Interviewer: A tryptophan sits on a strand of the bacterial very short patch repair endonuclease, near a glutamate and an aspartate. That patch is part of the site facing our antibody Fv.

The target reads: MDKFSTTKRSEIMAQIRAKDTKPEKIVRSLLHKMGFRFRIHRSDLPGTPDIVLPRHKTIIFVHGCFWHFHEGCKEAILPKTNTEYWREKLYKNIKRDQINNQELEKIGWNVLEIWECEIQDLRILSTKIKENIKI

The starting binder reads: VH: EVQLVESGGGLVQPGGSLRLSCAASGFTLEFYWIHWVRQAPGKGLEWVARISTHQGDIRYADSVKGRFTISADTSKNTAYLQMNSLRAEDTAVYYCSRLNKSRTRPGRVWGQGTLVTVSS VL: DIQMTQSPSSLSASVGDRVTITCRASQDILFRLAWYQQKPGKAPKLLIYSFLLRPSGVPSRFSGSRSGTDFTLTISSLQPEDFATYYCQQNWGGVSTFGQGTKVEIK

In silico complex, binder last:
């Protein structure tokens, strides 16, 4: 059974494209509480990163698990309806993410990807941040 | 630094048991998929099992179902593979590994492996 | 379990050659294929994940592609350090399997 109707998919796509999403706000709030200084929305960098930590030379992307196809995640399931459409869409997103991340790495940035499924448990999120960002 | 260290391998007779350990350092094991992969001498890689303690998800290869049990002790940051009813074909180097899902620092962290020999 | 049929089982090539290794899945595994390199006495090293993504530190001469259930690892210009055995791995549906391996020998 297809998990998403056409209308539900349109709503998901609109939420994914919005700036200042709920997952993004949660990550920023945690970073602030942890004492990090950061900037947002750097359109001069590949991928227009959600969050930038200049002191730590670190870029943070906050990704929806379906749209960016989080490998190994329950949310990353290929829909059974319009399967080839979604396969090509997700392939394009994976490739674009790879290109952006590689370009950022080439110019000296460390890239950390935070997934929607990881923000629901702040213990997990804070641990991932500490393990991947050197102070 | 992220590290995995396997231990507990050795010589055991068919029908016997061994418990392998996979001690993690540099990361919180509970929050990652931990896999066991084995390689018989001169042979290819064979996936054995995986665990996600956080997601409560455990999976086994058909070749070991009912005989092997994967587990973790989060207080010790260590995963285990309990191997029962061992057979000659279970002879292998056993690796534990963790998959880093980051697209810029993805990599599978592997331990050094521990040899299990099942022989009369 | 999903079967992974890897070919060839071995090959010989010269430095500078373009090398391709193919892995076919017995059913649709979407994007969930990885390629590994293993040298004697060493643990395997991840080369490609999600069939096309290259981790940092892996040379750009390594690339992956897909056509249906056929997956290909390409080494665009073989180097002396690329002498190794290569494995594909699928991880669809929570269970994983490896191909039988391809030994690449430098002439």
């Amino acid at each position: 059974m297809d998990k998403f109707s056409t209308t539900k998919r349109s709503e998901i796509m609109a939420q994914i494209r919005a700036k200042d999403t709920k997952p993004e706000k949660i990550v920023r709030s945690l970073l602030h509480k942890m004492g990090f200084r950061f900037r947002i929305h750097r359109s001069d960098l590949p991928g227009t990163p959600d969050i930038v930590l200049p002191r730590h030379k670190t870029i943070i992307f906050v990704h929806g698990c379906f749209w960016h196809f989080h490998e190994g995640c329950k949310e990353a399931i290929l829909p059974k309806t319009n399967t080839e459409y979604w396969r090509e869409k997700l392939y394009k997103n994976i490739k674009r993410d790879q290109i952006n991340n590689q370009e950022l790495e080439k110019i000296g940035w460390n890239v950390l990807e935070i997934w929607e499924c990881e923000i629901q448990d702040l213990r997990i999120l804070s641990t991932k941040i500490k393990e991947n960002i050197k102070i | 630094e992220v590290q995995l260290v396997e231990s507990g391998g050795g010589l055991v007779q068919p029908g016997g048991s061994l418990r392998l350990s996979c001690a993690a350092s540099g990361f919180t094991l509970e929050f990652y998929w931990i896999h066991w992969v084995r390689q018989a001498p001169g042979k290819g890689l064979e996936w054995v099992a995986r665990i996600s303690t956080h997601q409560g998800d455990i999976r086994y290869a058909d070749s070991v179902k009912g005989r092997f049990t994967i587990s973790a002790d989060t207080s010790k940051n260590t995963a285990y593979l309990q191997m029962n009813s061992l057979r000659a074909e279970d002879t292998a180097v056993y690796y534990c590994s963790r998959l880093n899902k980051s697209r810029t620092r993805p990599g599978r962290v592997w331990g050094q492996g521990t040899l299990v020999t099942v022989s009369s | 379990d999903i079967q992974m049929t890897q070919s060839p089982s071995s090959l010989s090539a010269s430095v500078g050659d373009r090398v391709t290794i193919t892995c076919r899945a017995s059913q649709d595994i979407l994007f969930r294929l990885a390629w590994y390199q293993q040298k004697p006495g060493k643990a395997p090293k991840l080369l490609i994940y999600s069939f096309l993504l290259r981790p940092s530190g892996v040379p750009s001469r390594f690339s992956g592609s897909r056509s249906g259930t056929d997956f290909t690892l390409t080494i665009s210009s073989l180097q002396p350090e690329d002498f190794a055995t290569y494995y594909c791995q699928q991880n669809w549906g929570g269970v994983s399997t490896f191909g039988q391996g391809t030994k690449v020998e430098i002439k």

Designer: Every structure and outcome here is a model's prediction, with no laboratory measurement behind it. Numbering is sequential along each chain. Binder residues carry VH or VL, and the others are the target's.

Interviewer: Taking the start as the reference, is the variant with VH R103Y, VL Y49K and VL S50N predicted to bind less well?

Designer: No, about as well, so the reference stays. In CDR-H3, VH R103 forms salt bridges with D97 and E113 and lies against W115. Tyrosine settles on Q98 and N101 instead. VL N50 loses serine's hydrogen bond to E71, and framework position VL 49 only grazes E71 either way. New contacts, including VL R32 with F69 and E71, may compensate.

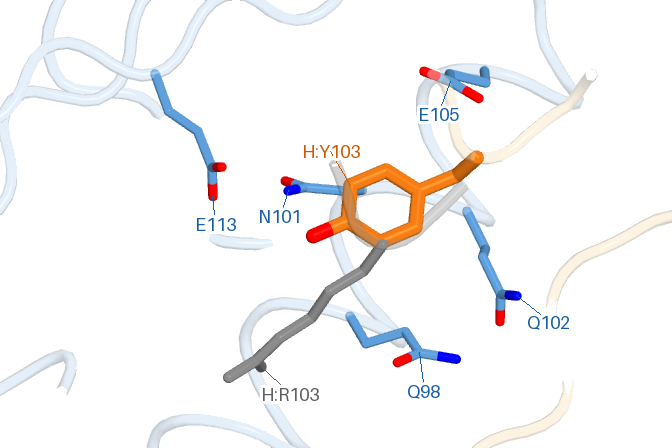
VH R103Y near Q98, N101 and E105, with the old binder overlaid on the new pose, the old side chain gray, the new orange and target residues blue. The close-ups each come from a single predicted structure, whose polar contacts are dashed; only those that persist from model to model count as bonds in the text.

Interviewer: Would VH S102Y hurt how the binder sticks?

Designer: No, likely no real effect, and it isn't kept. This CDR-H3 serine only brushes E113. Tyrosine reaches K128 and N132, but VH R103 loses its packing against D97, perhaps cancelling the gain.

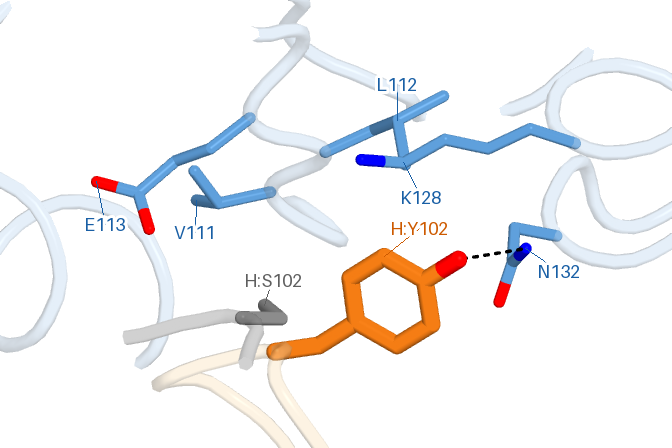
VH S102Y with E113, K128 and N132.

Interviewer: True or false: VL L30F would favor binding.

Designer: True, by prediction, and it becomes the reference. Both side chains at this CDR-L1 position rest against F69, L78 and R87. With the partners unchanged, I infer that the broader aromatic ring covers this largely nonpolar patch better.

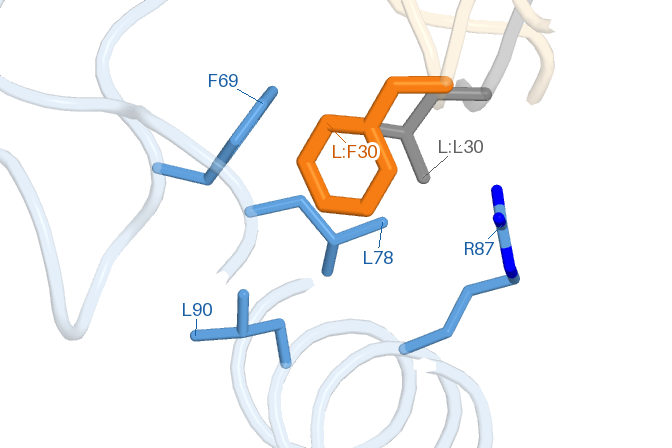
VL L30F among F69, L78, R87 and L90.

Interviewer: Do VH H54L, VH R105F and VL F30S leave binding intact?

Designer: No, predicted binding is severely impaired, and we drop them. Beforehand, VH H54 in CDR-H2 leans on I124, VH R105 skims E131 and N132, and VL F30 covers its patch. Afterward the model cannot place the binder reliably. Losing the ring is a plausible cause, but the swaps can't be separated.

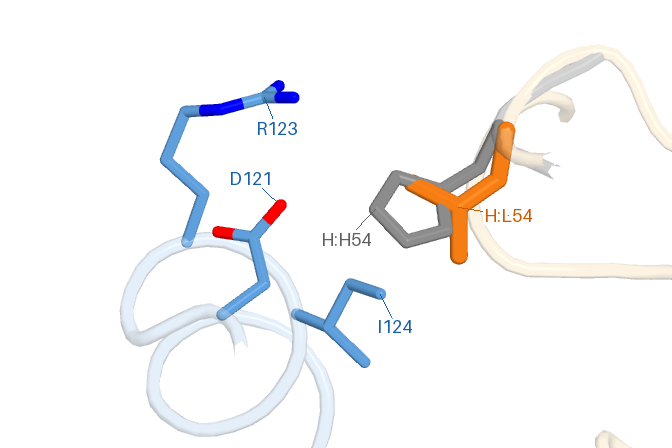
VH H54L near D121, R123 and I124, with the variant overlaid on the earlier pose.

Interviewer: Does the VH F31L variant bind less well than the reference?

Designer: No, it's predicted to bind better, and we carry it forward. In CDR-H1, phenylalanine touches R123, I124 and T127. Leucine keeps the last two and adds K128, while VH E30 gains I124. The smaller side chain may sit more comfortably along this helix, even though VH Y32 loses a hydrogen bond to E131.

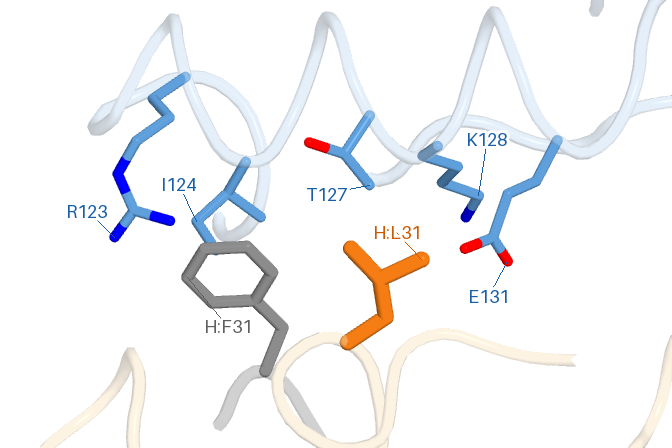
VH F31L beside I124, T127 and K128.

Interviewer: Would VL F31I, VL W92K and VL G93N hurt?

Designer: No, they should help, and all three join the reference. In CDR-L1, VL 31 moves from R87, Y91 and I94 to F69 and E71. Neither CDR-L3 position holds a lasting contact before or after. Isoleucine may fit better beside VL F30, but indirect effects from the other swaps remain possible.

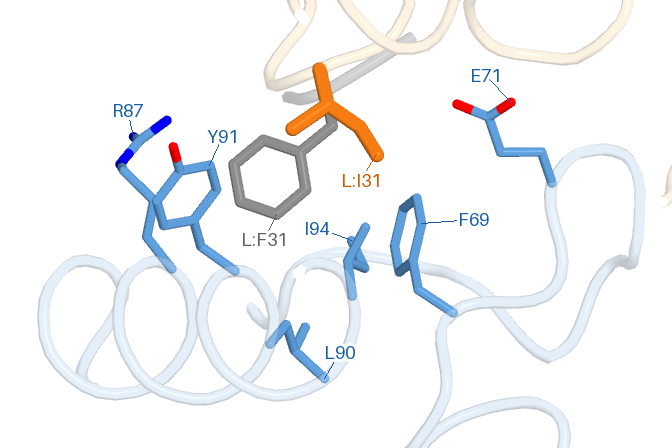
VL F31I with F69, E71, Y91 and I94.

Interviewer: True or false: VH T104R, VL D28N and VL F51L would favor binding.

Designer: False; they're predicted to disfavor it, so none stays. VH T104 nestles against N101, Q102 and E105, hydrogen-bonding to the last, whereas arginine hardly reaches N101 and V111. Neutralizing VL D28 removes its salt bridge with R87, and VL L51 retains little of phenylalanine's contact with Y91. A new hydrogen bond from VL N91 to E71 apparently can't repay those losses.

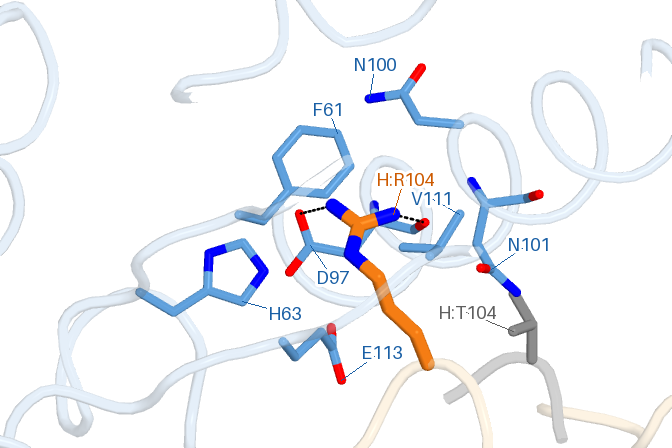
VH T104R near N101, V111 and E113.

Interviewer: Do VH E30W, VH R103W and VL Y49N leave binding intact?

Designer: No, they impair it in the model, and the reference holds. VH W30 spreads over R123, I124 and T127 but forfeits glutamate's salt bridge with R123. VH W103 merely rests on D97, losing arginine's salt bridge there and its hydrogen bonds to the H68 and F69 backbone. VL N49 gains a bond to E71 as VL S50 loses one. Lost charge pairing may matter, though the earlier variant with VH R103Y managed without that arginine.

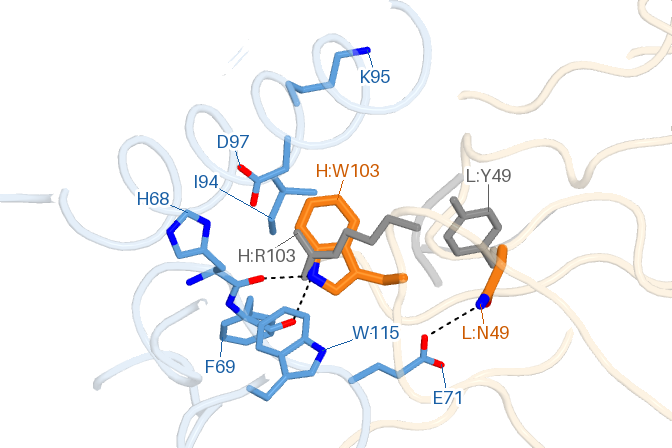
VH R103W and VL Y49N with H68, F69, E71 and D97.

Interviewer: Does the variant with VH S102Y, VL L52N and VL L53D bind less well?

Designer: No, just as well by prediction, so nothing changes. Tyrosine replaces a faint touch on E113 with packing against L112, E113 and K128, plus a hydrogen bond to K128. In CDR-L2, VL N52 hydrogen-bonds to Y91 where leucine packed, and VL D53 adds a hydrogen bond to the existing Q98 contact. Exposed hydrogen bonds compete with water, which may explain why they bring no gain.

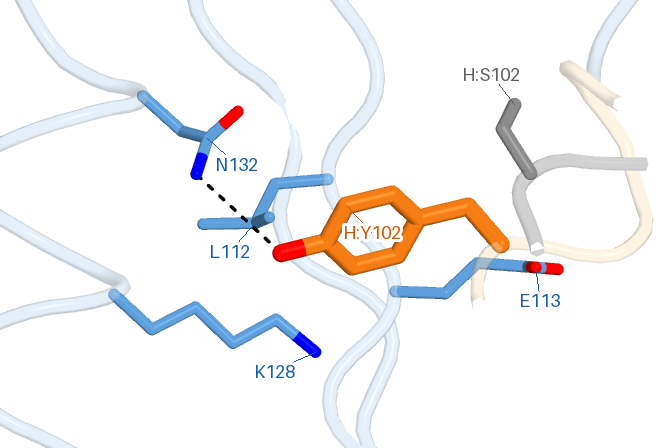
VH S102Y with L112, E113 and K128.

Interviewer: Would VH I58T, VH T104A and VL L53D hurt?

Designer: No, they should actually help, and this becomes the reference. VH A104 gives up threonine's hydrogen bond to E105 but lies against N101, V111 and E113, bonding to E113 through its backbone. A small side chain may let the loop approach that strand. VL D53 largely leaves Q98, which VL L52 takes over, and VH 58 has no stable contact in either form. The credit belongs to the set.

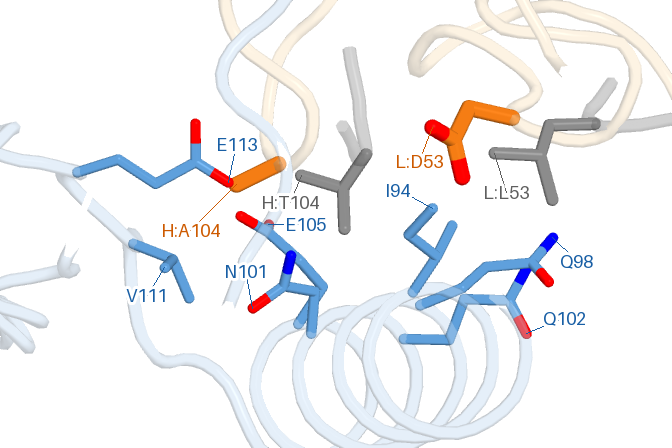
VH T104A and VL L53D with Q98, N101, V111 and E113.

Interviewer: True or false: VH S102K would favor binding.

Designer: False; it's expected to disfavor it, so serine stays. Serine now hydrogen-bonds to E113. Lysine might seem a natural partner for that glutamate, yet it bonds to N110 instead, and VH A104 loses both V111 and its backbone bond to E113. The swap appears to unseat the loop.

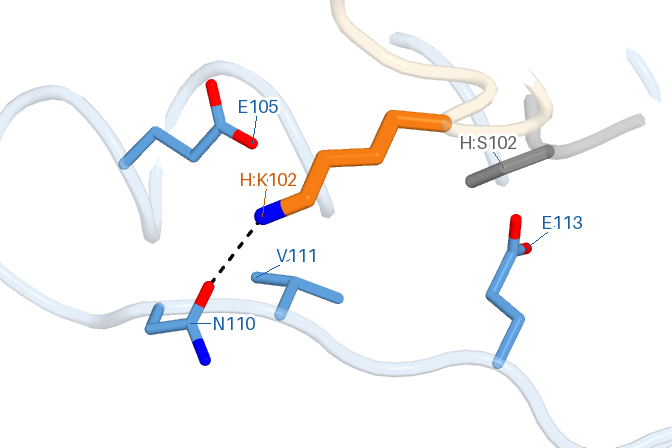
VH S102K near N110, V111 and E113.

Interviewer: Do VH S102T, VL F30Y and VL Y49F leave binding intact?

Designer: No, modelled binding falls sharply, and we keep none. VH T102 preserves the bond to E113. VL Y30 still meets F69 and R87 but trades L90 and I94 for L78 and a hydrogen bond to R87's backbone. VL F49 stays against E71 but lacks the hydroxyl that now bonds to it. Either hydroxyl change could contribute, though these modest shifts don't fully explain so large a drop.

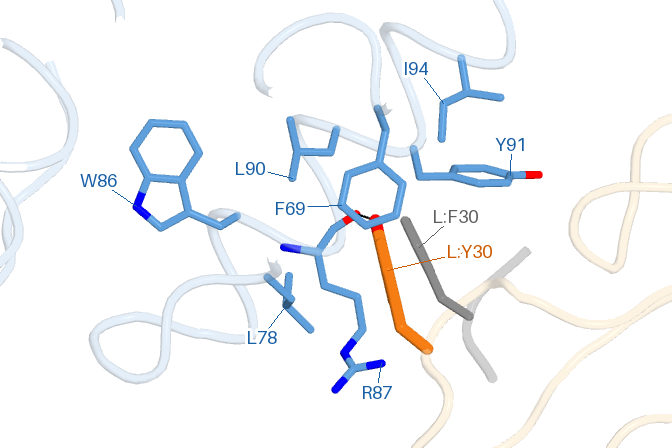
VL F30Y among F69, L78, R87, L90 and I94.

Interviewer: Does the VL Y49R variant bind less well?

Designer: Yes, less well in the prediction, so tyrosine stays. It both lies against E71 and hydrogen-bonds to it, while arginine scarcely reaches it despite the opposite charge. VH A104 also loses N101. In this pose, geometry seems to count for more than charge.

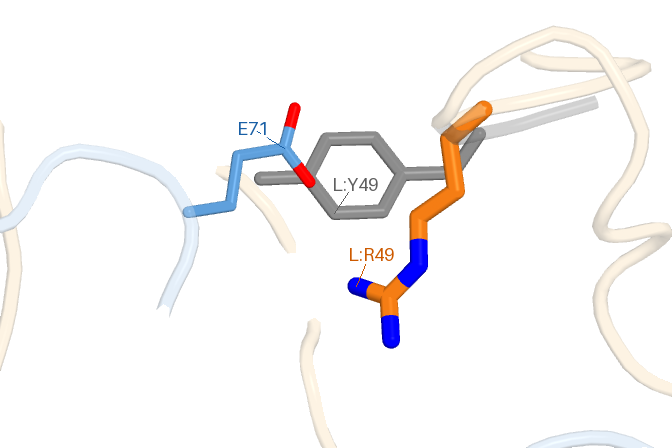
VL Y49R beside E71.

Interviewer: Would VH R105D, VL L52Y and VL D53N hurt?

Designer: Yes, they're predicted to hurt, and the reference stands. VH 105 goes from glancing contacts, including E105, to nothing steady. VL Y52 extends to Y91 and K95, and both it and VL N53 hydrogen-bond to Q98. However, VH H54 loses D121, VL Y49 loses its bond to E71, and VH R103 exchanges I94 for closer ties to D97 and E113. The contacts don't single out a cause.

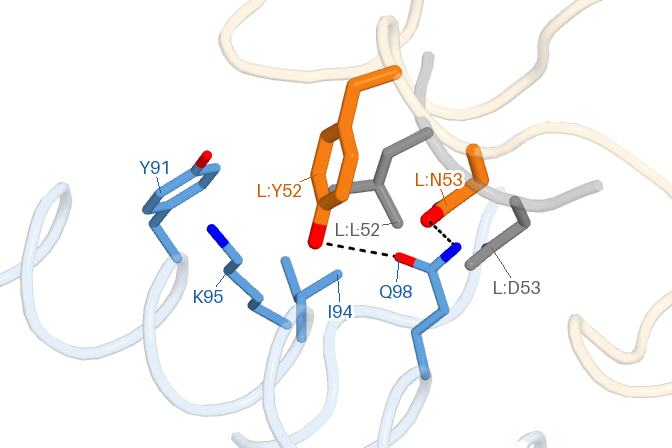
VL L52Y and VL D53N with Y91, K95 and Q98.

Interviewer: Which design comes out best?

Designer: The one carrying VH F31L, I58T and T104A with VL L30F, F31I, W92K, G93N and L53D. It is predicted to bind far better than the start, with a confidently modelled interface.

Its sequence is: VH: EVQLVESGGGLVQPGGSLRLSCAASGFTLELYWIHWVRQAPGKGLEWVARISTHQGDTRYADSVKGRFTISADTSKNTAYLQMNSLRAEDTAVYYCSRLNKSRARPGRVWGQGTLVTVSS VL: DIQMTQSPSSLSASVGDRVTITCRASQDIFIRLAWYQQKPGKAPKLLIYSFLDRPSGVPSRFSGSRSGTDFTLTISSLQPEDFATYYCQQNKNGVSTFGQGTKVEIK

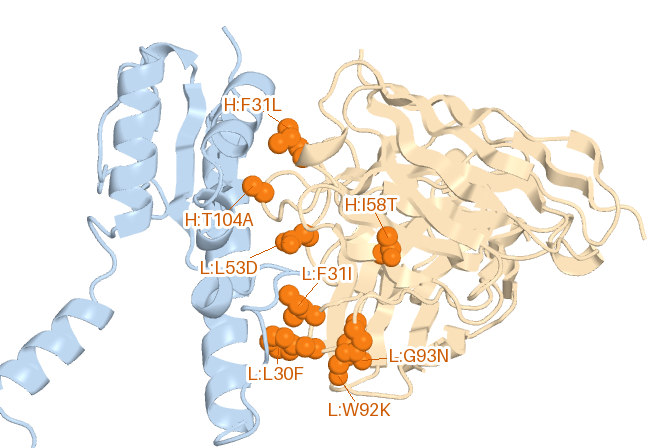
The final complex, with the target pale blue, the binder pale orange and side chains that differ from the start as orange spheres.

Interviewer: What does this target want from a binder?

Designer: The predictions favor fitted nonpolar side chains on two patches: phenylalanine at VL 30 with isoleucine at VL 31 around F69 and I94, and leucine at VH 31 along I124, T127 and K128. Between them, the favored CDR-H3 has serine at VH 102 and alanine at VH 104 close to E113, with VH R103 paired to D97. Tyrosine at VL 49 and serine at VL 50 hold E71, while acidic VL D28 and VH E30 meet R87 and R123.

The clearest things to avoid are lysine at VH 102 and arginine at VL 49, each unfavorable alone despite a nearby glutamate. Polar side chains at VL 30 and arginine at VH 104 are also suspect, though they appear only alongside other swaps. Extra contacts by themselves are no promise of better predicted binding.